# Reading a minibinder's interface with an E2 enzyme

The surface this binder covers combines the target's first helix with two loops, mixing exposed hydrophobic side chains with charged ones. The target is an N-terminal E2 ubiquitin-conjugating enzyme, and the binder is a 78-residue miniprotein. All structures and outcomes here come from a structural model, so they are plausible predictions that no experiment has checked.

Target sequence: MAFDLVRKRLTKELKLLTENPTPGIRVVDDFSDMRKIRIDMEGASGTLYDGEQYQLLFKFSDQYPFDSPQVTFIGSNIPLHPHIYSNGHICLSILTDDWSPALSINAVCLSILSMLSSCKDKSRPPDNDWYVRTASSDPKKTRWWYHDDAV

Starting binder: GFSLAERQRLARADISLVRKALAGYGEYMEKFVNYLRRLFADPNVTEQDVRDAYKVYQDIYGDDVESYEDWYARVIGQ

A model of the two together, with the target as the first chain:
């Protein structure tokens, strides 16, 4: 089956993450469906997100790791950040154009934590209302424009 | 890339022409080969980048695959 190779890769990644947890990152899924993995994230101490609790949803296609995972914040507590839309979509280049098969769930989580930790001012992206009204549920389909140092 | 002999061996072992289950794996393998081609075409490629590609291979096909050295020799056609 096409997903068997993806499952082998994911099993190895999740075992490593569970056995060697990254601070602020916790796999909370029971692995009943390896196509969808939930991960808890805690904002780093000393940042604008200190002690805040979030949940990420990773979705994997049959082409993972050659296709990037679809990664969104879910639930009622979505971080307020200039690169995170109120629907949970994340503007982060490694989720689209800069993805590499050598990246991992852990690398993505660390990149998101790094993005949060570097934030100087909590706000939504300037185009949030328009984006949320018009966006696909799949953030990989709506990656046309990234905000990077835009004013 | 692959030597002529290795390409002929891969063509025979690439039984995507005859085995339907390998057609799905064949497409997946082609994506891995394309990843390697892009990596080797990059003038800034490092040894760590190549070892990372071996890690991708190992993570997909299992820890009991050939060694990095044997894999690398096969990939560059030696």
């Amino acid at each position: 089956m096409a997903f068997d190779l993806v499952r082998k890769r994911l099993t190895k990644e999740l075992k490593l993450l569970t056995e060697n947890p990254t601070p602020g990152i916790r796999v909370v899924d029971d692995f009943s469906d390896m196509r969808k993995i939930r991960i808890d994230m805690e904002g780093a101490s000393g940042t604008l997100y200190d002690g805040e609790q979030y949940q990420l949803l990773f979705k994997f296609s049959d082409q993972y790791p050659f296709d990037s995972p679809q990664v969104t914040f879910i639930g009622s507590n979505i971080p307020l950040h200039p690169h995170i839309y109120s629907n949970g979509h994340i503007c982060l280049s490694i989720l689209t154009d800069d993805w590499s098969p050598a990246l991992s769930i852990n690398a993505v989580c660390l990149s998101i934590l790094s993005m949060l930790s570097s934030c100087k001012d909590k706000s939504r992206p300037p185009d949030n209302d328009w984006y949320v009204r018009t966006a696909s549920s799949d953030p990989k389909k709506t990656r046309w424009w990234y905000h990077d140092d835009a004013v | 890339g692959f030597s002529l002999a290795e390409r002929q061996r891969l063509a025979r072992a690439d039984i995507s022409l005859v085995r339907k289950a390998l057609a799905g794996y064949g497409e997946y393998m082609e994506k891995f080969v394309n990843y390697l081609r892009r990596l080797f075409a990059d003038p800034n490629v490092t040894e760590q980048d190549v070892r990372d590609a071996y890690k991708v291979y190992q993570d997909i096909y299992g820890d009991d695959v050939e060694s990095y050295e044997d894999w690398y020799a096969r990939v560059i056609g030696q």

The covered patch includes the target's L5, K8, R9 and K12 on the helix, the loop from D62 to D67, and the loop from S100 to A102. Every change is made in the binder. Each variant is compared with the reference, the best design so far, which at first is the starting binder.

## 1. Y25W and K31Y

What happens with tryptophan at loop position 25 and tyrosine at position 31 in helix 2?

Result: The calculation has no real preference, so the reference stays. Y25 packs against the target's L5 and hydrogen-bonds to the backbone of M1, whereas W25 only grazes L5. Y31 keeps the lysine's contacts with the target's Q63 and F66, and binder D52 gains one with A102. Losses and gains may offset each other.

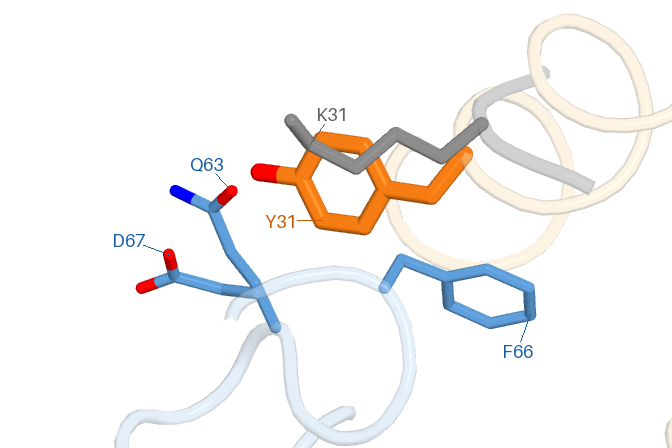
K31Y beside the target's Q63, F66 and D67, with the old side chain gray, the new one orange and target residues blue. Each close-up shows one of several predicted models, with close polar atoms joined by dashes; the discussion ignores those that don't recur across predictions.

## 2. F32L

How does leucine compare with phenylalanine at position 32 in helix 2?

Result: Predicted binding is essentially unchanged, and F32 stays. Both side chains lie against the target's F66, suggesting that a nonpolar group can serve here without being aromatic.

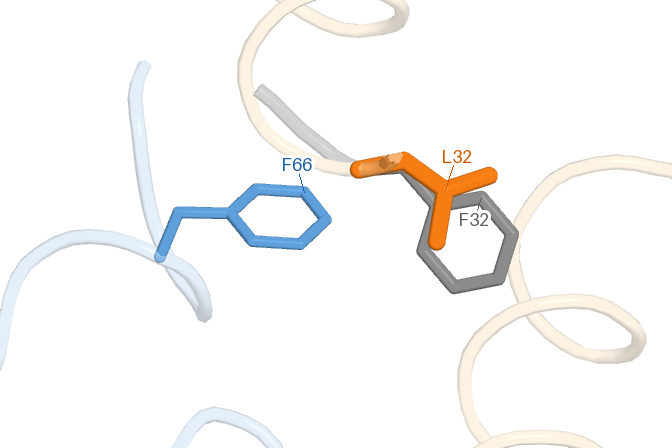
F32L beside the target's F66.

## 3. F32Y and Q58E

What follows from tyrosine at 32 together with glutamate at 58 in helix 3?

Result: This variant is favored by the calculation and becomes the reference. Y32 still packs against the target's F66, while E58 loses the glutamine's faint touch on K12. Binder Y35 also loses contact with F66, and binder D63 its salt bridge to K12. These contacts do not explain the gain, and neither change can be credited alone.

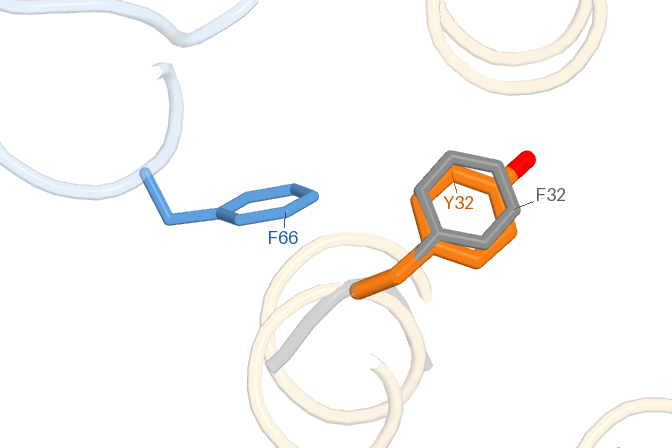
F32Y beside the target's F66.

## 4. Y32E

What does glutamate do at position 32?

Result: The variant is far less likely to bind, by the model, and is dropped. Y32 rests on the target's F66, but with E32 no reliable complex emerges. Burying a carboxylate against a nonpolar ring probably costs too much in lost hydration.

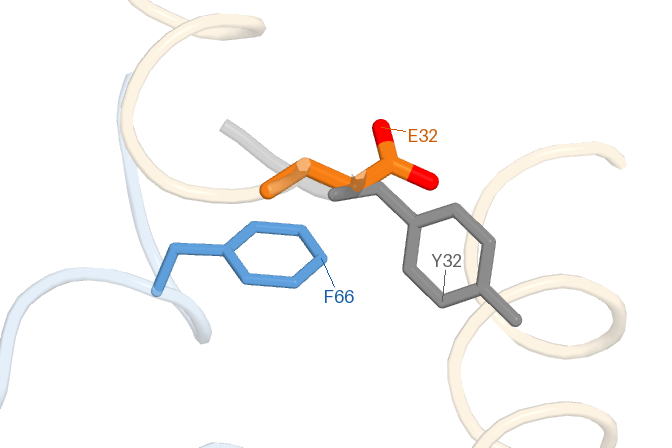
Y32E beside the target's F66.

## 5. Y35F and Y61H

How does the binder fare with phenylalanine at 35 in helix 2 and histidine at 61 in helix 3?

Result: The pair is predicted to impair binding, so both tyrosines stay. F35 keeps the contact with the target's P101, while H61 loses a marginal one with K8. Either the missing hydroxyl at 35 or the smaller, more polar ring at 61 could be responsible.

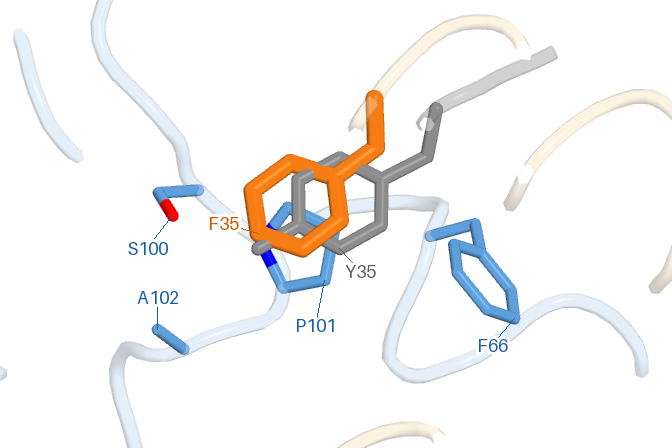
Y35F near the target's F66, S100, P101 and A102.

## 6. Y32R

What does arginine do at position 32?

Result: The calculation strongly disfavors it, and Y32 is retained. The tyrosine's packing on the target's F66 gives way to a complex the model cannot place with confidence. Since glutamate fares similarly, this site appears to reject charge of either sign.

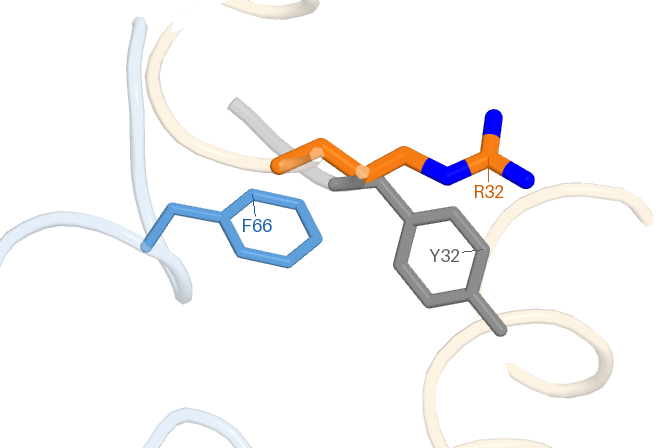
Y32R beside the target's F66.

## 7. Y28W and D59E

What happens when two side chains grow, at 28 in helix 2 and 59 in helix 3?

Result: Predicted binding is severely impaired, and neither change is kept. Y28 nestles among the target's L5, Q63, Y64 and F66 and hydrogen-bonds to the backbone of Y64, while D59 forms a salt bridge with K12. The variant has no dependable binding pose. Tryptophan may overcrowd its site, but the longer acid could also contribute.

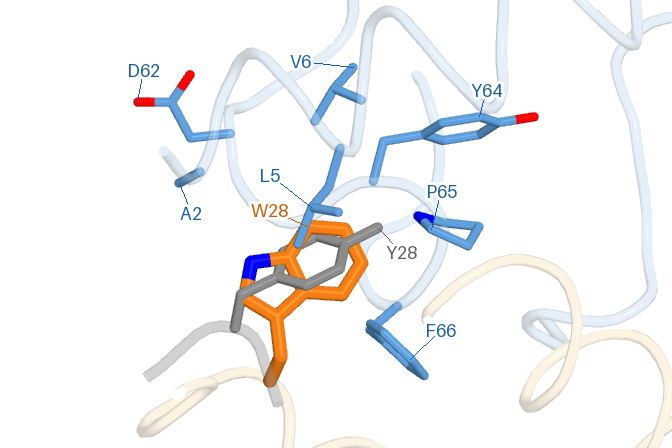
Y28W among the target's L5, Y64, P65 and F66.

## 8. V65L

What is the effect of leucine at 65, in the loop after helix 3?

Result: By the model, this variant is more likely to bind, and it becomes the reference. Neither valine nor leucine touches the target consistently. Nearby, however, binder G62 gains a backbone hydrogen bond to the target's K8, and binder D64 a salt bridge to K12. The benefit may be indirect, through a repositioned loop.

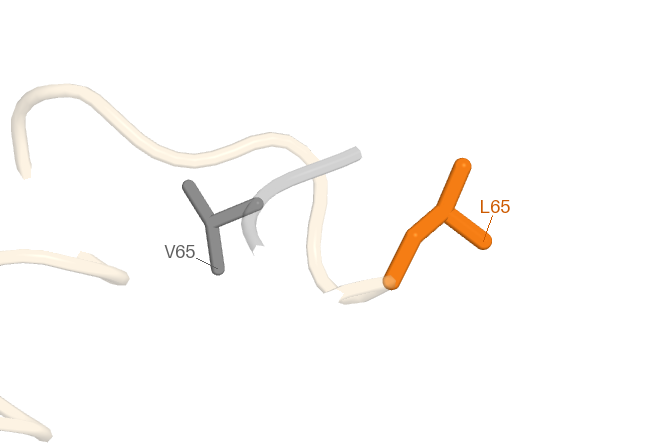
V65L, with the old binder laid onto the new pose and no target residue close enough to draw.

## 9. I60A and D64N

What follows from alanine at 60 in helix 3 and asparagine at loop position 64?

Result: The combination is heavily disfavored by the calculation and is set aside. In the reference, I60 packs against the target's L5, P65 and F66, and D64 pairs with K12. The variant yields no trustworthy pose. It removes both nonpolar bulk and a complementary charge, and their effects cannot be separated here.

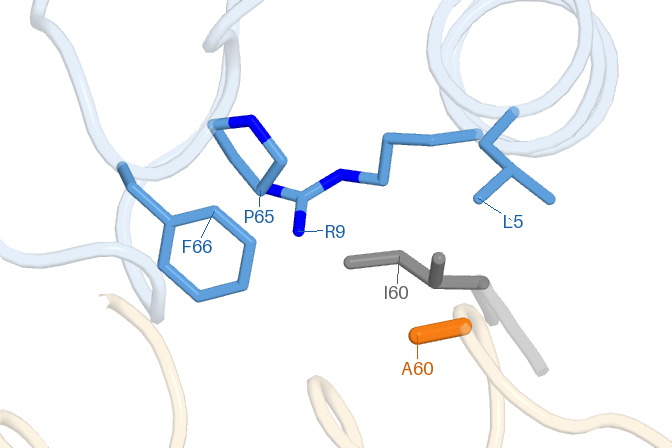
I60A near the target's L5, R9, P65 and F66, with the variant laid onto the earlier design's pose.

## 10. Y35W

How does tryptophan compare with tyrosine at position 35?

Result: Y35W is predicted to impair binding, so tyrosine stays. Both rings contact the target's P101, so the extra bulk finds no new partner, and binder D64 loses its salt bridge to K12. The larger ring may shift how the binder sits.

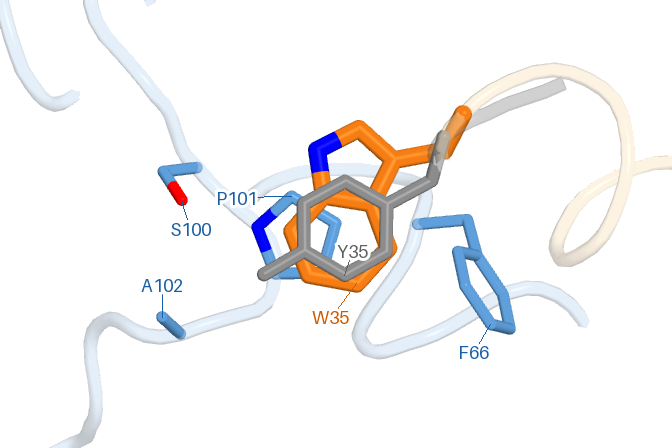
Y35W near the target's F66, S100, P101 and A102.

## 11. I60V

What happens when position 60 is shortened by one carbon?

Result: The variant is less likely to bind, by the model, and I60 remains. Valine still meets the target's L5 and P65, but loses the isoleucine's contact with F66 and its backbone hydrogen bond to K8. It seems too short to fill this hydrophobic space.

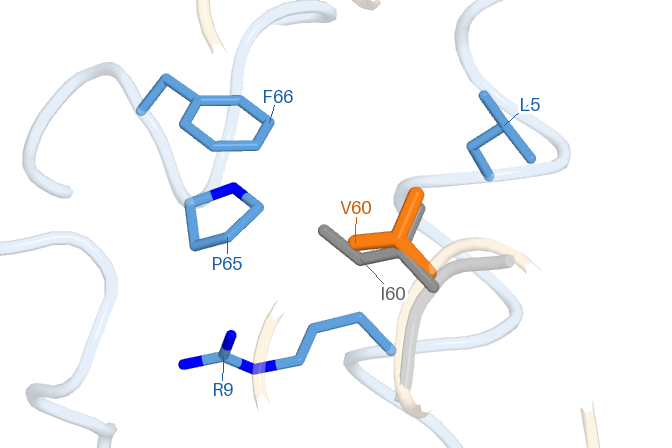
I60V among the target's L5, R9, P65 and F66.

## 12. Y32F

What does returning position 32 to phenylalanine do in the current reference?

Result: The calculation favors the return, which is carried forward. Either ring packs on the target's F66. Binder E27 now reaches the target's Q63 and binder Y28 reaches D62, although the G62 hydrogen bond and D64 salt bridge from variant 8 disappear. A wholly nonpolar ring may suit this site better. That hints that Q58E drove the gain in variant 3, though V65L has since altered the background.

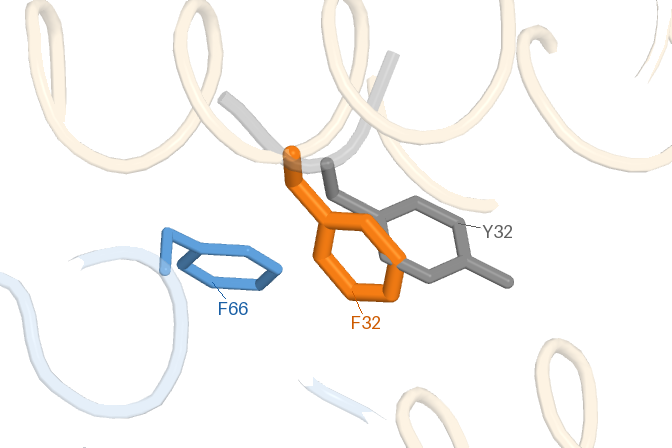
Y32F beside the target's F66.

## 13. S3T

What is the effect of threonine at 3, in the binder's N-terminal loop?

Result: The variant is about as likely to bind as the reference, by the model, and is not adopted. Neither residue makes lasting contact with the target, consistent with a neutral swap away from the interface.

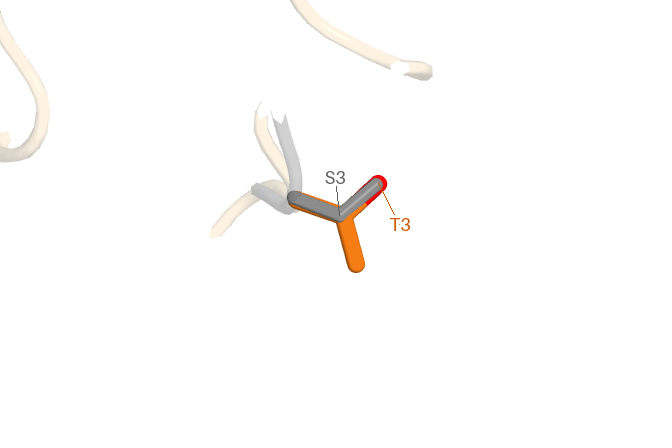
S3T, with no target residue close enough to draw.

## 14. Y57L

How does leucine fare at position 57 in helix 3?

Result: It is predicted to improve binding and joins the reference. Neither side chain has a steady target contact, and binder D52 loses its contact with the target's A102. The interface offers no explanation, though leucine might help the binder's own helices pack.

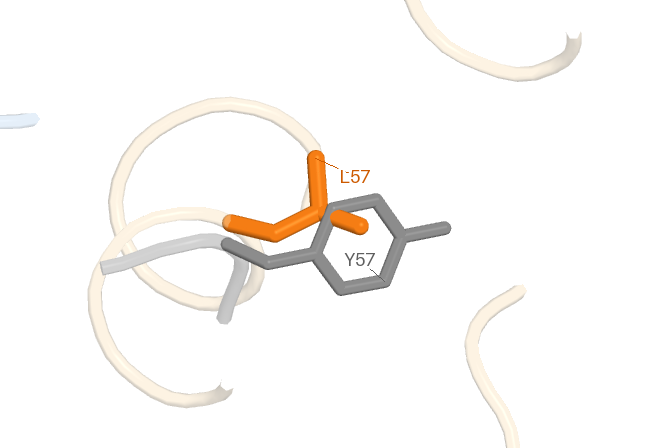
Y57L, with no target residue close enough to draw.

## 15. Y35W

What does tryptophan at 35 do now that F32 and L57 are present?

Result: The calculation disfavors it by a wide margin, and Y35 stays. Here tyrosine spans the target's F66 and P101, while tryptophan holds only P101. Losing that bridge between two loops may explain why the penalty exceeds that in variant 10.

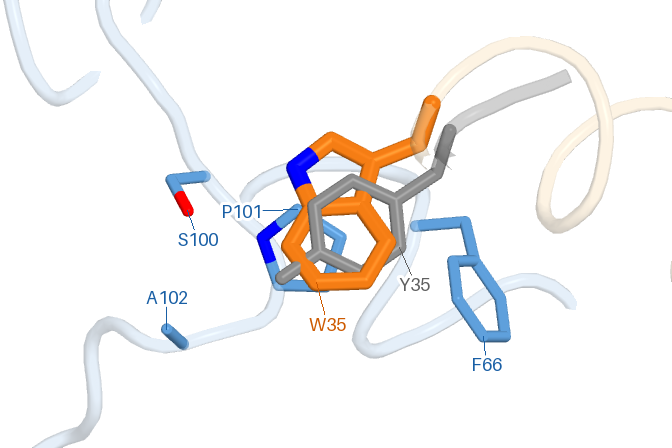
Y35W near the target's F66, S100, P101 and A102.

## 16. Y25L and I60V

What happens with smaller side chains at both 25 and 60?

Result: The model makes this variant much less likely to bind, and it is discarded. Y25 covers the target's M1, A2 and L5, but L25 reaches only L5. I60 packs on the target's L5 and R9, whereas V60 merely brushes them, along with K8 and P65. Binder Y28 also loses its packing on Y64. I60V alone is disfavored in an earlier background, so Y25L's share is uncertain.

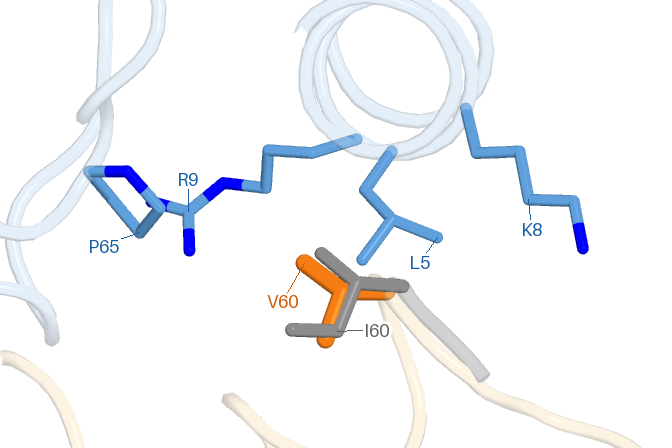
I60V near the target's L5, K8, R9 and P65.

## 17. D59S

What does serine do in place of aspartate at 59?

Result: D59S is predicted to impair binding, so aspartate remains. D59 lies against the target's K12, while S59 instead hydrogen-bonds to R9, and binder V56 gains contact with A102. These additions apparently do not make up for removing a negative charge beside a basic helix.

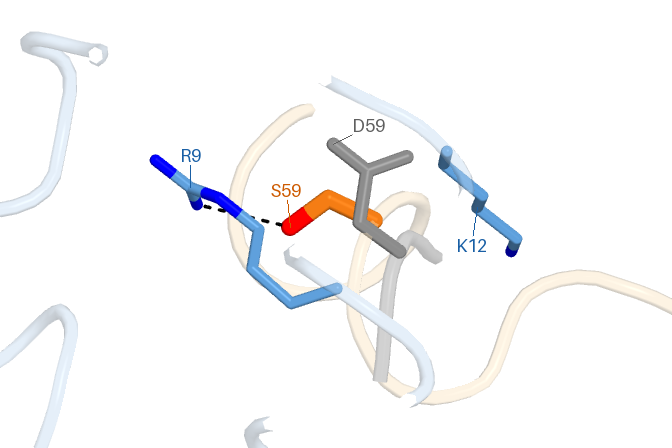
D59S near the target's R9 and K12.

## What this target wants from a binder

The best design is variant 14, which carries Y57L, Q58E and V65L. The calculation strongly favors it over the start and models its interface with confidence.

Final binder: GFSLAERQRLARADISLVRKALAGYGEYMEKFVNYLRRLFADPNVTEQDVRDAYKVLEDIYGDDLESYEDWYARVIGQ

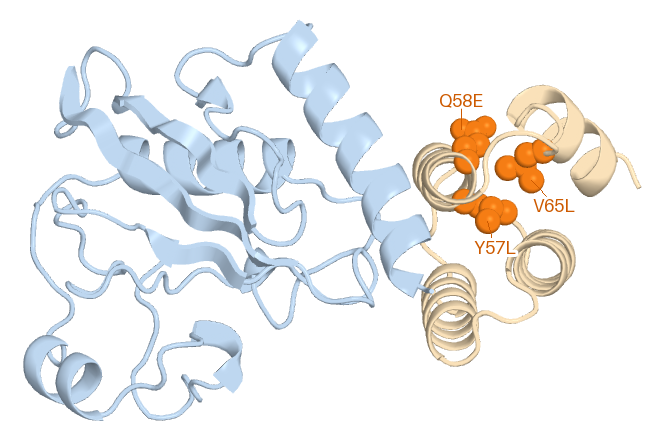
The final complex, with the target pale blue, the binder pale orange and side chains that differ from the start as orange spheres.

The predictions favor nonpolar packing around the target's F66 and L5. Binder position 32 needs an uncharged, hydrophobic side chain against F66: phenylalanine is preferred, and leucine does about as well in the starting design. Tyrosine suits 35, where it spans F66 and P101, and isoleucine suits 60, against L5 and R9.

Binder Y28 makes the widest set of contacts, including a hydrogen bond to the backbone of the target's Y64, and Y25 covers the target's N-terminus. Both look worth keeping, although each is changed only in pairs. Binder E27, K31 and V56 complete the contact with the target's loops, with K31 forming a salt bridge to D67.

Beside the target's K12, the predictions favor aspartate over serine at 59, and the backbone of binder E58 adds a hydrogen bond. They also favor leucine at 57 and 65, so positions without steady target contact deserve attention. The changes they warn against are charge at 32, tryptophan at 35 and a shorter side chain at 60.